# Swaps in an antibody Fv against a Variovorax thiol:disulfide interchange protein

Target, the thiol:disulfide interchange protein from Variovorax: MLPSAFAQRRSDSVEGRFGKLDGMRFEQLPFQDAIKVVHGDGKRQIAVFSDPNCGHCKRVDKDLKALGNVTVHVFLYPVLGEDSSAKARNLWCGGRNRAAAWEAWIEKGAEPTSSAGGCDTSALQRNAALGRRLGIRGTPALVFGDGTFVPGAIPVRWIEQLLATGRS

Starting Fv, with each chain numbered sequentially: VH: QVQLVQSGAEVKKPGSSVKVSCKASGGSSINYLYEVSWVRQAPGQGLEWMGGIITIFDEVNYAQKFQGRVTITADESTSTAYMELSSLRSEDTAVYYCARLDLSTGSFVWGQGTTVTVSS VL: DIQMTQSPSSVSTSVGDRVTITCRASQDIYFQLAWYQQKPGKAPKLLIYDADTLESGVPSRFSGSGSGTDFTLTISTLQPEDFATYYCQQNYDSLLTFGGGTKVDIK

Co-folded model of the target and the binder:
């Protein structure tokens, strides 16, 4: 595509809105600290920083499920208050199937409950530190396989295009 | 808070062209367009999508009815989109709207409309 | 192109009545549907996005429902300012399309 007026500004205006992951490649993200949700064949990749109480985060989750053929790495990123923090702890500590707990909450409003004590929640602290490093000021924040960083919800048709171009 | 302001009404002769502008303004920072659609409405008729531009993908899509007659462009440095319709006919008399994608809703916020009257 | 079939094309009704407008997509668009209100001489105004989510400042008498191919806009207790034309629009595909519109008139 050869946009006439924008060709004089290399990619500065586009990068000003959708930048690249700063200081790391997508494959270097700490996926052990994320909830992994696989839809369809799971071949396309996306990371989503998500607050359990964020309506736009719920929208993005529903869109990704509808698109299918994508692995979603959900980095719990509670920023809307103590209830979000409590839900994030319960989702992380809710037993063996974090993906099922996340989907039950997002789709059905099934309140997450934790397993009995002793759960290590240090992943949530690392997610908070990672989000600060990446400049994430709100949720959702989306990171695509080519490192494209989107600080907010976008239409599903844009997600589809970014998943297609972000394969690496 | 972002508002779209369109260029003023035009009276055109059949066979000529019209170019309508749509400027995003009023935001607290850079007013990126992201995606702008052009929609027209003939008197007493419904909304008709003509085409749109998605600036971050360098992608322009046209409705089949307008393919070959419409050209949609954007200049993010001025936050302005343009729609040019050529070979005007009396049936092109309509109000022409631009609409900018609002990322928070995934839906559009509309300009005030530009009336184009094509008369011989 | 995804065709959007909106019905009815018009309805004559009274203040206080419940109004139901339907929109059908020619293929699955999941919940990627918006409802707009348009008054004569004005640009369309967003009422509902994502099929069921009210835009900020829209009265709670407006509600949306549905997913997949079948969608409904409901005005629970019609007010005088609600006489207008209503349009659905899919935003699942980049070739955007509108329903034919529903004119809500005073009886």
């Amino acid at each position: 595509m050869l946009p006439s007026a924008f060709a004089q500004r290399r990619s500065d205006s586009v990068e000003g809105r959708f930048g690249k992951l700063d200081g790391m490649r997508f494959e270097q993200l700490p996926f052990q600290d994320a909830i992994k949700v696989v839809h369809g064949d799971g071949k396309r990749q996306i990371a989503v920083f998500s607050d359990p109480n964020c309506g736009h985060c719920k929208r993005v989750d529903k869109d990704l499920k509808a698109l299918g053929n994508v692995t979603v790495h959900v980095f719990l990123y509670p920023v809307l208050g103590e209830d979000s923090s409590a839900k994030a702890r319960n989702l992380w500590c809710g037993g063996r199937n974090r993906a099922a707990a996340w989907e039950a909450w997002i789709e059905k409003g099934a309140e997450p409950t934790s397993s009995a004590g002793g759960c290590d929640t240090s992943a949530l602290q690392r997610n908070a530190a990672l989000g600060r490093r990446l400049g994430i000021r709100g949720t959702p924040a989306l990171v695509f396989g080519d490192g494209t960083f989107v600080p907010g919800a976008i239409p599903v048709r844009w997600i589809e295009q970014l998943l297609a171009t972000g394969r690496s | 808070q972002v508002q779209l302001v369109q260029s003023g009404a035009e009276v055109k002769k059949p066979g000529s062209s019209v170019k309508v502008s749509c400027k995003a303004s009023g935001g607290s920072s850079i007013n990126y367009l992201y995606e702008v659609s052009w929609v027209r409405q003939a008197p007493g008729q419904g909304l008709e999508w003509m085409g749109g531009i998605i600036t971050i993908f360098d992608e322009v899509n046209y409705a089949q009815k307008f393919q070959g007659r419409v050209t949609i462009t954007a200049d993010e440095s001025t936050s302005t989109a343009y729609m040019e319709l050529s070979s005007l006919r009396s049936e092109d008399t309509a109000v022409y709207y631009c609409a900018r994608l609002d990322l928070s809703t995934g839906s559009f916020v509309w300009g005030q409309g530009t009336t184009v009257t094509v008369s011989s | 192109d995804i065709q959007m079939t909106q019905s009815p094309s018009s309805v004559s009704t009274s203040v206080g009545d419940r109004v139901t407008i339907t929109c059908r997509a020619s293929q699955d668009i999941y919940f990627q549907l918006a409802w707009y209100q348009q008054k004569p001489g004005k640009a369309p105004k967003l009422l509902i996005y994502d099929a069921d989510t009210l835009e900020s400042g829209v009265p709670s008498r407006f509600s949306g429902s549905g997913s997949g191919t079948d969608f409904t806009l409901t005005i629970s207790t019609l007010q005088p300012e609600d006489f207008a034309t209503y349009y659905c629009q899919q935003n699942y595909d980049s070739l955007l399309t509108f329903g034919g519109g529903t004119k809500v008139d005073i009886k």

All structures and outcomes here were computed rather than measured, and may not reflect real binding.

## Round 1: light Y49F/L96T

The light Y49F/L96T variant was predicted to bind far less tightly than the starting Fv, which remained the working design. Light Tyr49, a framework residue, had made no steady contact with the target, and light Leu96 in CDR-L3 had only grazed target Arg157. One swap removed a hydroxyl and the other put a small polar side chain in place of a hydrophobic one. The variant could not be placed on the target reliably, and such sparse contacts did not explain so large a loss.

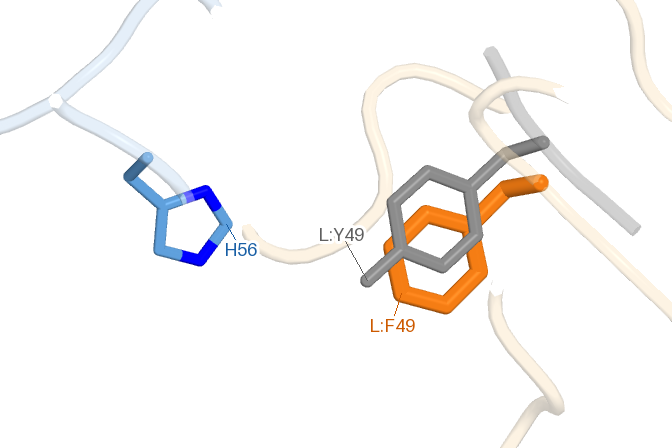
Light Y49F is shown with target His56, with the old side chain in gray, the new one in orange and target residues in blue. In every panel, a dashed line is a polar contact in that particular model; the text follows the consensus of the predictions, so the two can differ.

## Round 2: heavy I30L/F57Y

Heavy I30L/F57Y gave a much worse predicted binder than the working design and was dropped. Heavy Ile30 in CDR-H1 had no lasting target contact, whereas heavy Phe57 in CDR-H2 lay against target Trp158, Gln161 and Leu162. No dependable complex emerged after the swaps. A tyrosine hydroxyl may have been costly to bury in this largely hydrophobic patch, although F57Y was never tested alone.

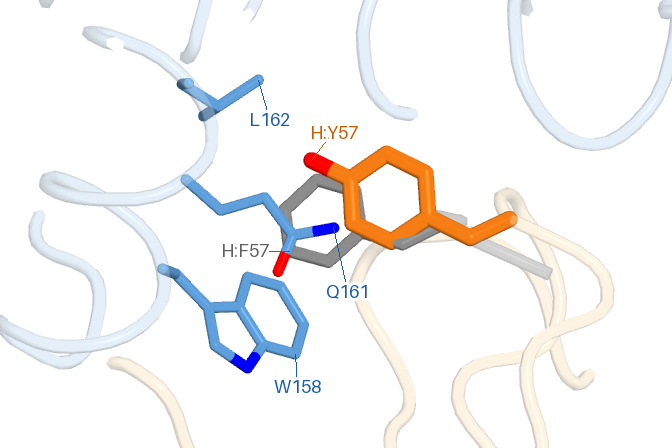
Heavy F57Y, with the variant laid onto the earlier design's pose, is shown with target Trp158, Gln161 and Leu162.

## Round 3: heavy T55R/light F31G

For heavy T55R/light F31G, the predicted outcome was little change in affinity, and the working design stood. In CDR-H2, heavy Thr55 had made no steady contact, and the arginine just reached target Val14. In CDR-L1, light Phe31 had rested on target Lys62 and Asp63, while the glycine only brushed target Arg59. The pose moved, breaking the backbone hydrogen bonds from heavy Ser104 to target His56 and from heavy Thr105 to target Arg59. These contacts appeared dispensable, unless the new pose made up for them.

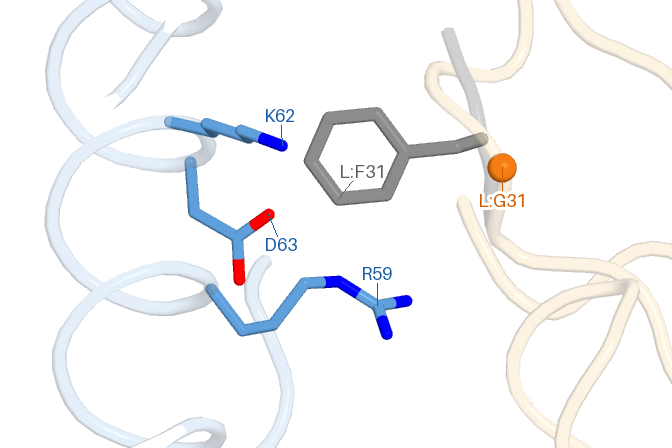
Light F31G is shown with target Arg59, Lys62 and Asp63.

## Round 4: light N91L/D93N

Carrying light N91L/D93N, the Fv improved in predicted binding and became the working design. Both swaps lay in CDR-L3. Light Leu91 kept the backbone hydrogen bond that the asparagine had made to target Arg157, and light Asn93 touched that arginine as faintly as the aspartate had. The pose shifted, and light Leu96 now packed against target Arg157. A less polar loop may have settled better along the arginine's aliphatic stem, but neither swap could be credited separately.

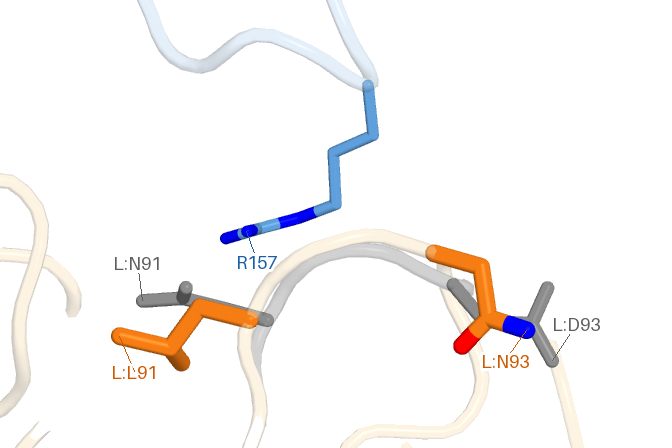
Light N91L/D93N is shown with target Arg157.

## Round 5: light L91I/Y92T

The light L91I/Y92T variant was expected to bind less tightly than the working design and was not kept. Light Ile91 preserved the backbone hydrogen bond to target Arg157. Light Tyr92 had skimmed target Ala66, Val156 and Arg157, and the shorter threonine reached only the last two. That small difference hardly accounted for the result. Two adjacent β-branched residues may also have restricted the shape of CDR-L3.

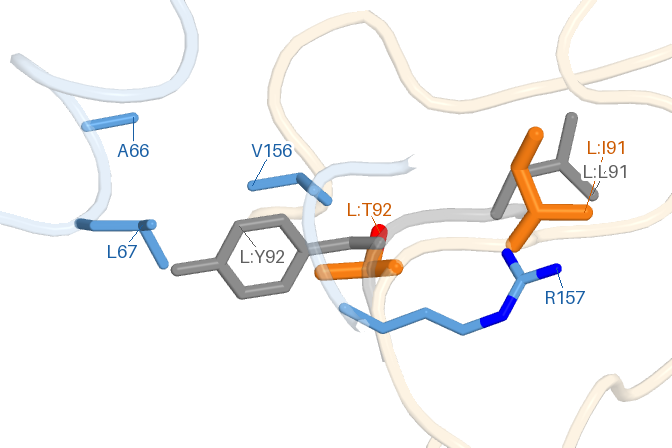
Light L91I/Y92T is shown with target Ala66, Leu67, Val156 and Arg157.

## Round 6: heavy L103F/light D50W

Heavy L103F/light D50W was modelled as a far worse binder than the working design and was set aside. Heavy Leu103 in CDR-H3 had packed against target Leu2 and Trp158. Light Asp50 in CDR-L2 had lain against target Arg59 and formed a salt bridge with it. With larger aromatic groups at both sites, no convincing pose was found. Crowding, loss of the charge pair or both could have been responsible.

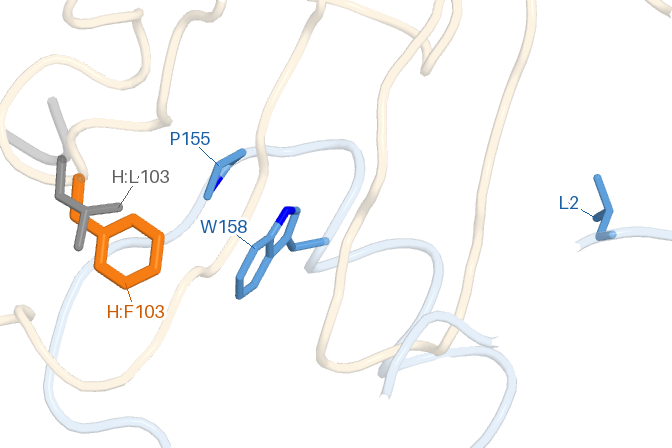
Heavy L103F is shown with target Leu2, Pro155 and Trp158.

## Round 7: light D50Y

For light D50Y alone, the prediction was a large loss of affinity, so the working design was retained. The aspartate's packing and salt bridge with target Arg59 disappeared, and the tyrosine instead hydrogen-bonded to the backbone of target Pro151. In the altered pose, heavy Tyr34 and heavy Leu103 both came away from target Trp158, and heavy Phe57 left target Val14. In this background, one light-chain swap had disturbed hydrophobic packing across the heavy chain, which probably contributed to the loss.

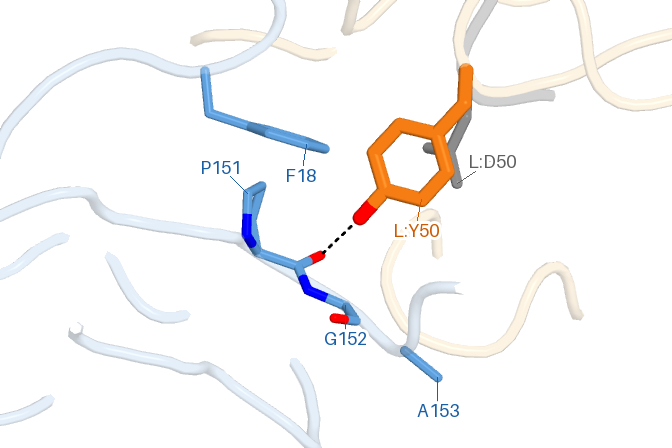
Light D50Y, with the old binder laid onto the new pose, is shown with target Phe18, Pro151, Gly152 and Ala153.

## Round 8: light D50L/Y92P

With light D50L/Y92P, the Fv was severely impaired in predicted binding, and the pair was discarded. Its placement on the target was too uncertain to assign contacts. Leucine could offer neither a salt bridge nor a side-chain hydrogen bond to target Arg59, the partner of light Asp50. Proline replaced light Tyr92, which had glancing contacts with target Ala66, Val156 and Arg157. It may also have distorted CDR-L3 beside the backbone bond made by light Leu91.

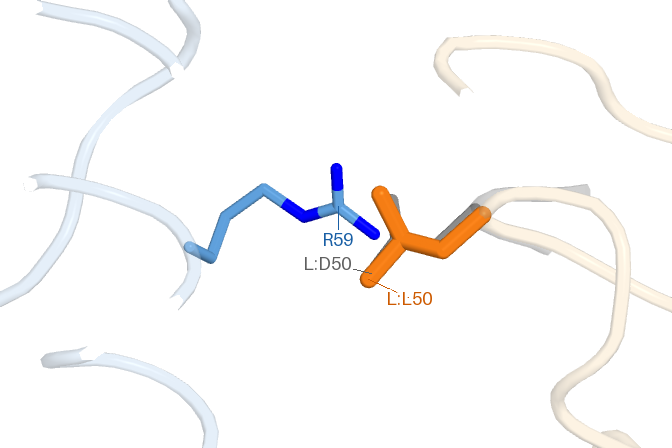
Light D50L, with the variant laid onto the earlier design's pose, is shown with target Arg59.

## Round 9: heavy L101T/light S94P

The heavy L101T/light S94P variant was predicted to bind much less tightly than the working design and went no further. Heavy Leu101 in CDR-H3 had packed against target Pro155 and Trp158, while light Ser94 in CDR-L3 had only grazed target Arg157. The variant yielded no trustworthy pose. Threonine would cover the two target rings less well than leucine, though a proline-induced change in the light-chain loop was also a possible cause.

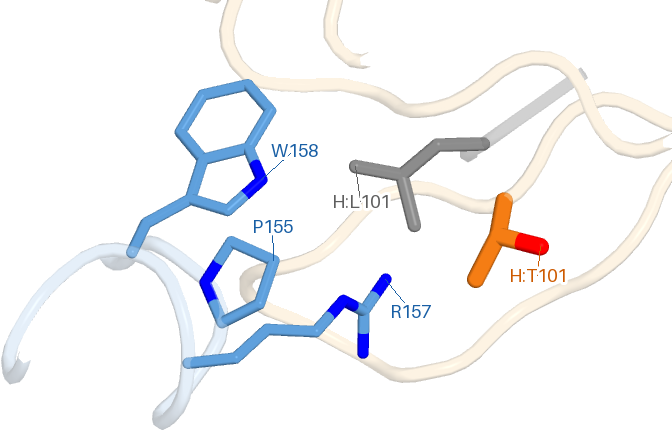
Heavy L101T, with the variant laid onto the earlier design's pose, is shown with target Pro155, Arg157 and Trp158.

## Round 10: heavy I54V/light D50E

Heavy I54V/light D50E was computed to be about as good a binder as the working design and did not replace it. In CDR-H2, heavy Val54 packed against target Trp158 as the isoleucine had. Light Glu50 retained the packing and salt bridge with target Arg59 and added a backbone hydrogen bond to it. The pose adjusted, but each swap preserved its side chain's chemistry and partner, which probably explained the tolerance.

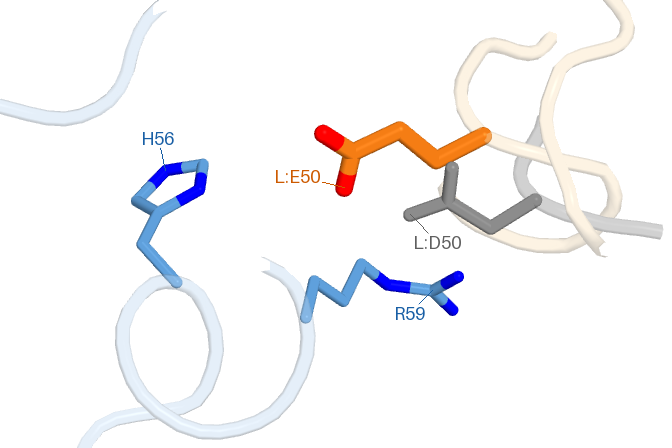
Light D50E is shown with target His56 and Arg59.

## Round 11: heavy Y34L

For heavy Y34L, the predicted outcome was a gain of affinity, and this variant became the working design. Heavy Tyr34 in CDR-H1 had packed against target Leu2, Phe6 and Trp158, whereas the leucine contacted only Trp158. The pose shifted, and heavy Leu103 lost its own contact with that tryptophan. This single swap therefore helped despite shedding contacts. The smaller hydrophobic side chain may have let the Fv seat more comfortably, but the contacts alone did not show why.

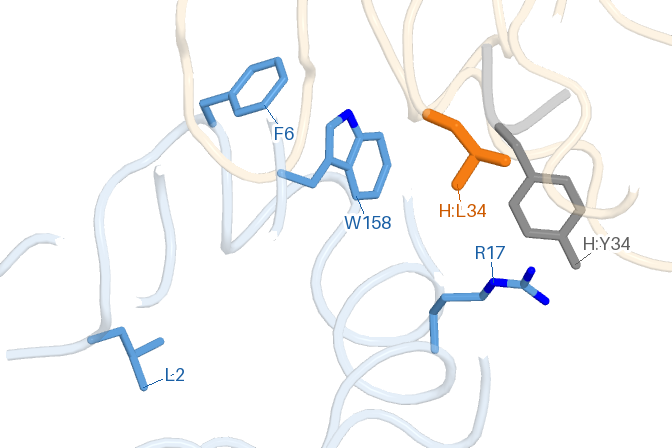
Heavy Y34L is shown with target Leu2, Phe6, Arg17 and Trp158.

## Round 12: heavy Y32K/E35D

Carrying heavy Y32K/E35D, the Fv was greatly impaired in predicted binding, and both CDR-H1 swaps were rejected. Heavy Tyr32 had no steady contact in the working design. Heavy Glu35, however, had formed a salt bridge with target Arg157 and a hydrogen bond to target Trp158. No reliable complex was obtained. Aspartate kept the charge but, being one methylene shorter, may not have reached both partners. The added positive charge of lysine could also have been unwelcome near this arginine-rich surface.

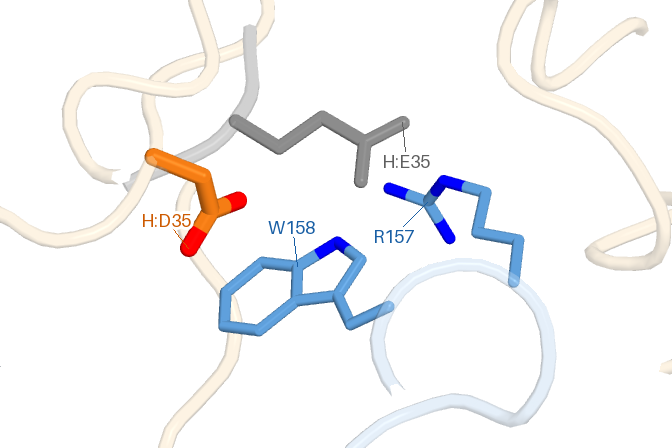
Heavy E35D is shown with target Arg157 and Trp158.

## Round 13: heavy L34T/E35T

The heavy L34T/E35T variant was expected to bind far less tightly than the working design, which stayed in place. Again, no pose could be trusted. The swaps replaced both heavy Leu34, which had packed against target Trp158, and heavy Glu35, which had bonded to target Arg157 and Trp158. Threonine lacked the hydrophobic bulk of the first and the charge and reach of the second. Together with round 12, this suggested a need for the glutamate, although neither round isolated it.

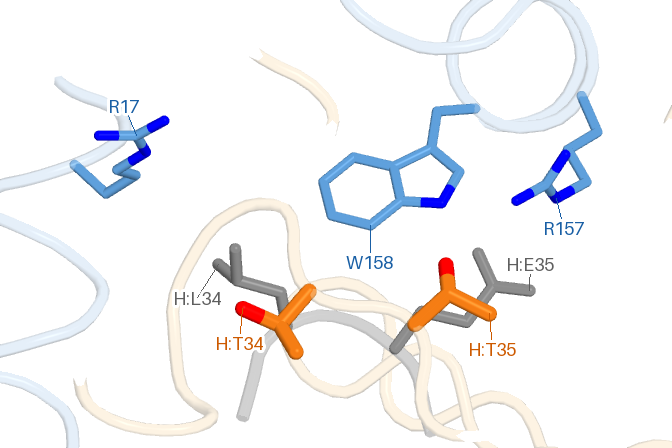
Heavy L34T/E35T, with the variant laid onto the earlier design's pose, is shown with target Arg17, Arg157 and Trp158.

## Round 14: heavy G106S/light D50Y

Heavy G106S/light D50Y gave a better predicted binder and became the working design. In CDR-H3, heavy Gly106 had brushed target Arg59, and the serine instead lightly touched target Ile154 and Pro155. Light Tyr50 gave up the aspartate's salt bridge but still packed against target Arg59, hydrogen-bonding to its backbone and to target Asp63. Light Thr53 also gained a hydrogen bond to target Arg59.

The same tyrosine had been strongly unfavorable in round 7, where it lay near target Pro151. Here it was accompanied by both heavy Y34L and heavy G106S, and either or both may have allowed it to stay with target Arg59.

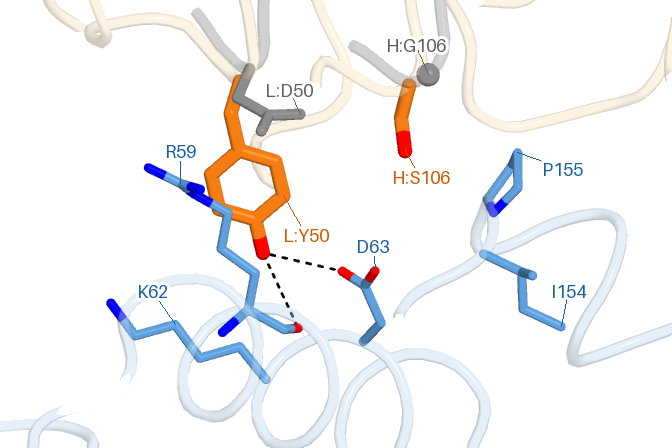
Heavy G106S/light D50Y is shown with target Arg59, Lys62, Asp63, Ile154 and Pro155.

## The resulting design

The best design overall carried heavy Y34L/G106S and light D50Y/N91L/D93N. It was predicted to bind far better than the starting Fv, with a confidently modelled interface.

Its sequence: VH: QVQLVQSGAEVKKPGSSVKVSCKASGGSSINYLLEVSWVRQAPGQGLEWMGGIITIFDEVNYAQKFQGRVTITADESTSTAYMELSSLRSEDTAVYYCARLDLSTSSFVWGQGTTVTVSS VL: DIQMTQSPSSVSTSVGDRVTITCRASQDIYFQLAWYQQKPGKAPKLLIYYADTLESGVPSRFSGSGSGTDFTLTISTLQPEDFATYYCQQLYNSLLTFGGGTKVDIK

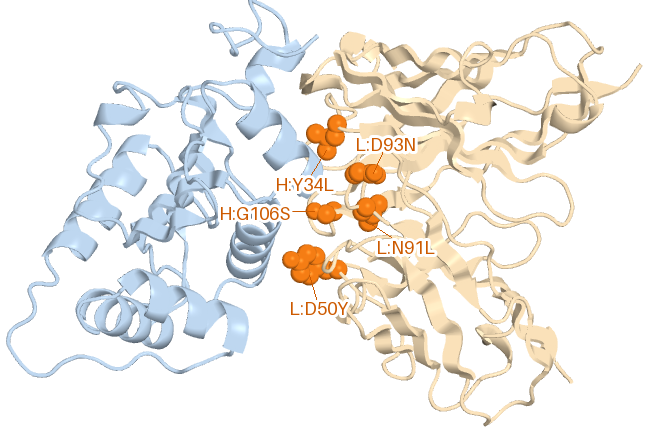
The whole final complex is shown with the target in pale blue, the binder in pale orange and the side chains that differ from the start as orange spheres.

## What the predictions favored against this target

The predictions favored a hydrophobic pocket around target Trp158, built from heavy Leu34, Ile54, Ile56, Phe57 and Leu101. Leucine was preferred to tyrosine at heavy 34, and valine appeared acceptable at heavy 54. Next door, target Arg157 was held by the long acidic side chain of heavy Glu35, the backbone of light Leu91 and the hydrophobic side chain of light Leu96.

On the helix bearing target Arg59 and Asp63, the favored residues at light 50 combined packing with polar bonds. Aspartate or glutamate served, while tyrosine suited the site only alongside other swaps. Light Gln32 and Thr53 added hydrogen bonds there. At the rim, heavy Glu76 paired with target Arg17 and heavy Glu59 bonded to target Gln161, though neither was varied.

The predictions argued against shortening heavy Glu35, putting polar groups at heavy 34, 57 or 101, adding bulk at heavy 103, and placing proline at light 92 or 94 or threonine at light 92 or 96. Each of these warnings rested on paired swaps and remained tentative. Overall, the predictions favored preserving the grip on target Arg157 and Trp158 and judging any swap near target Arg59 by its effect on the whole pose.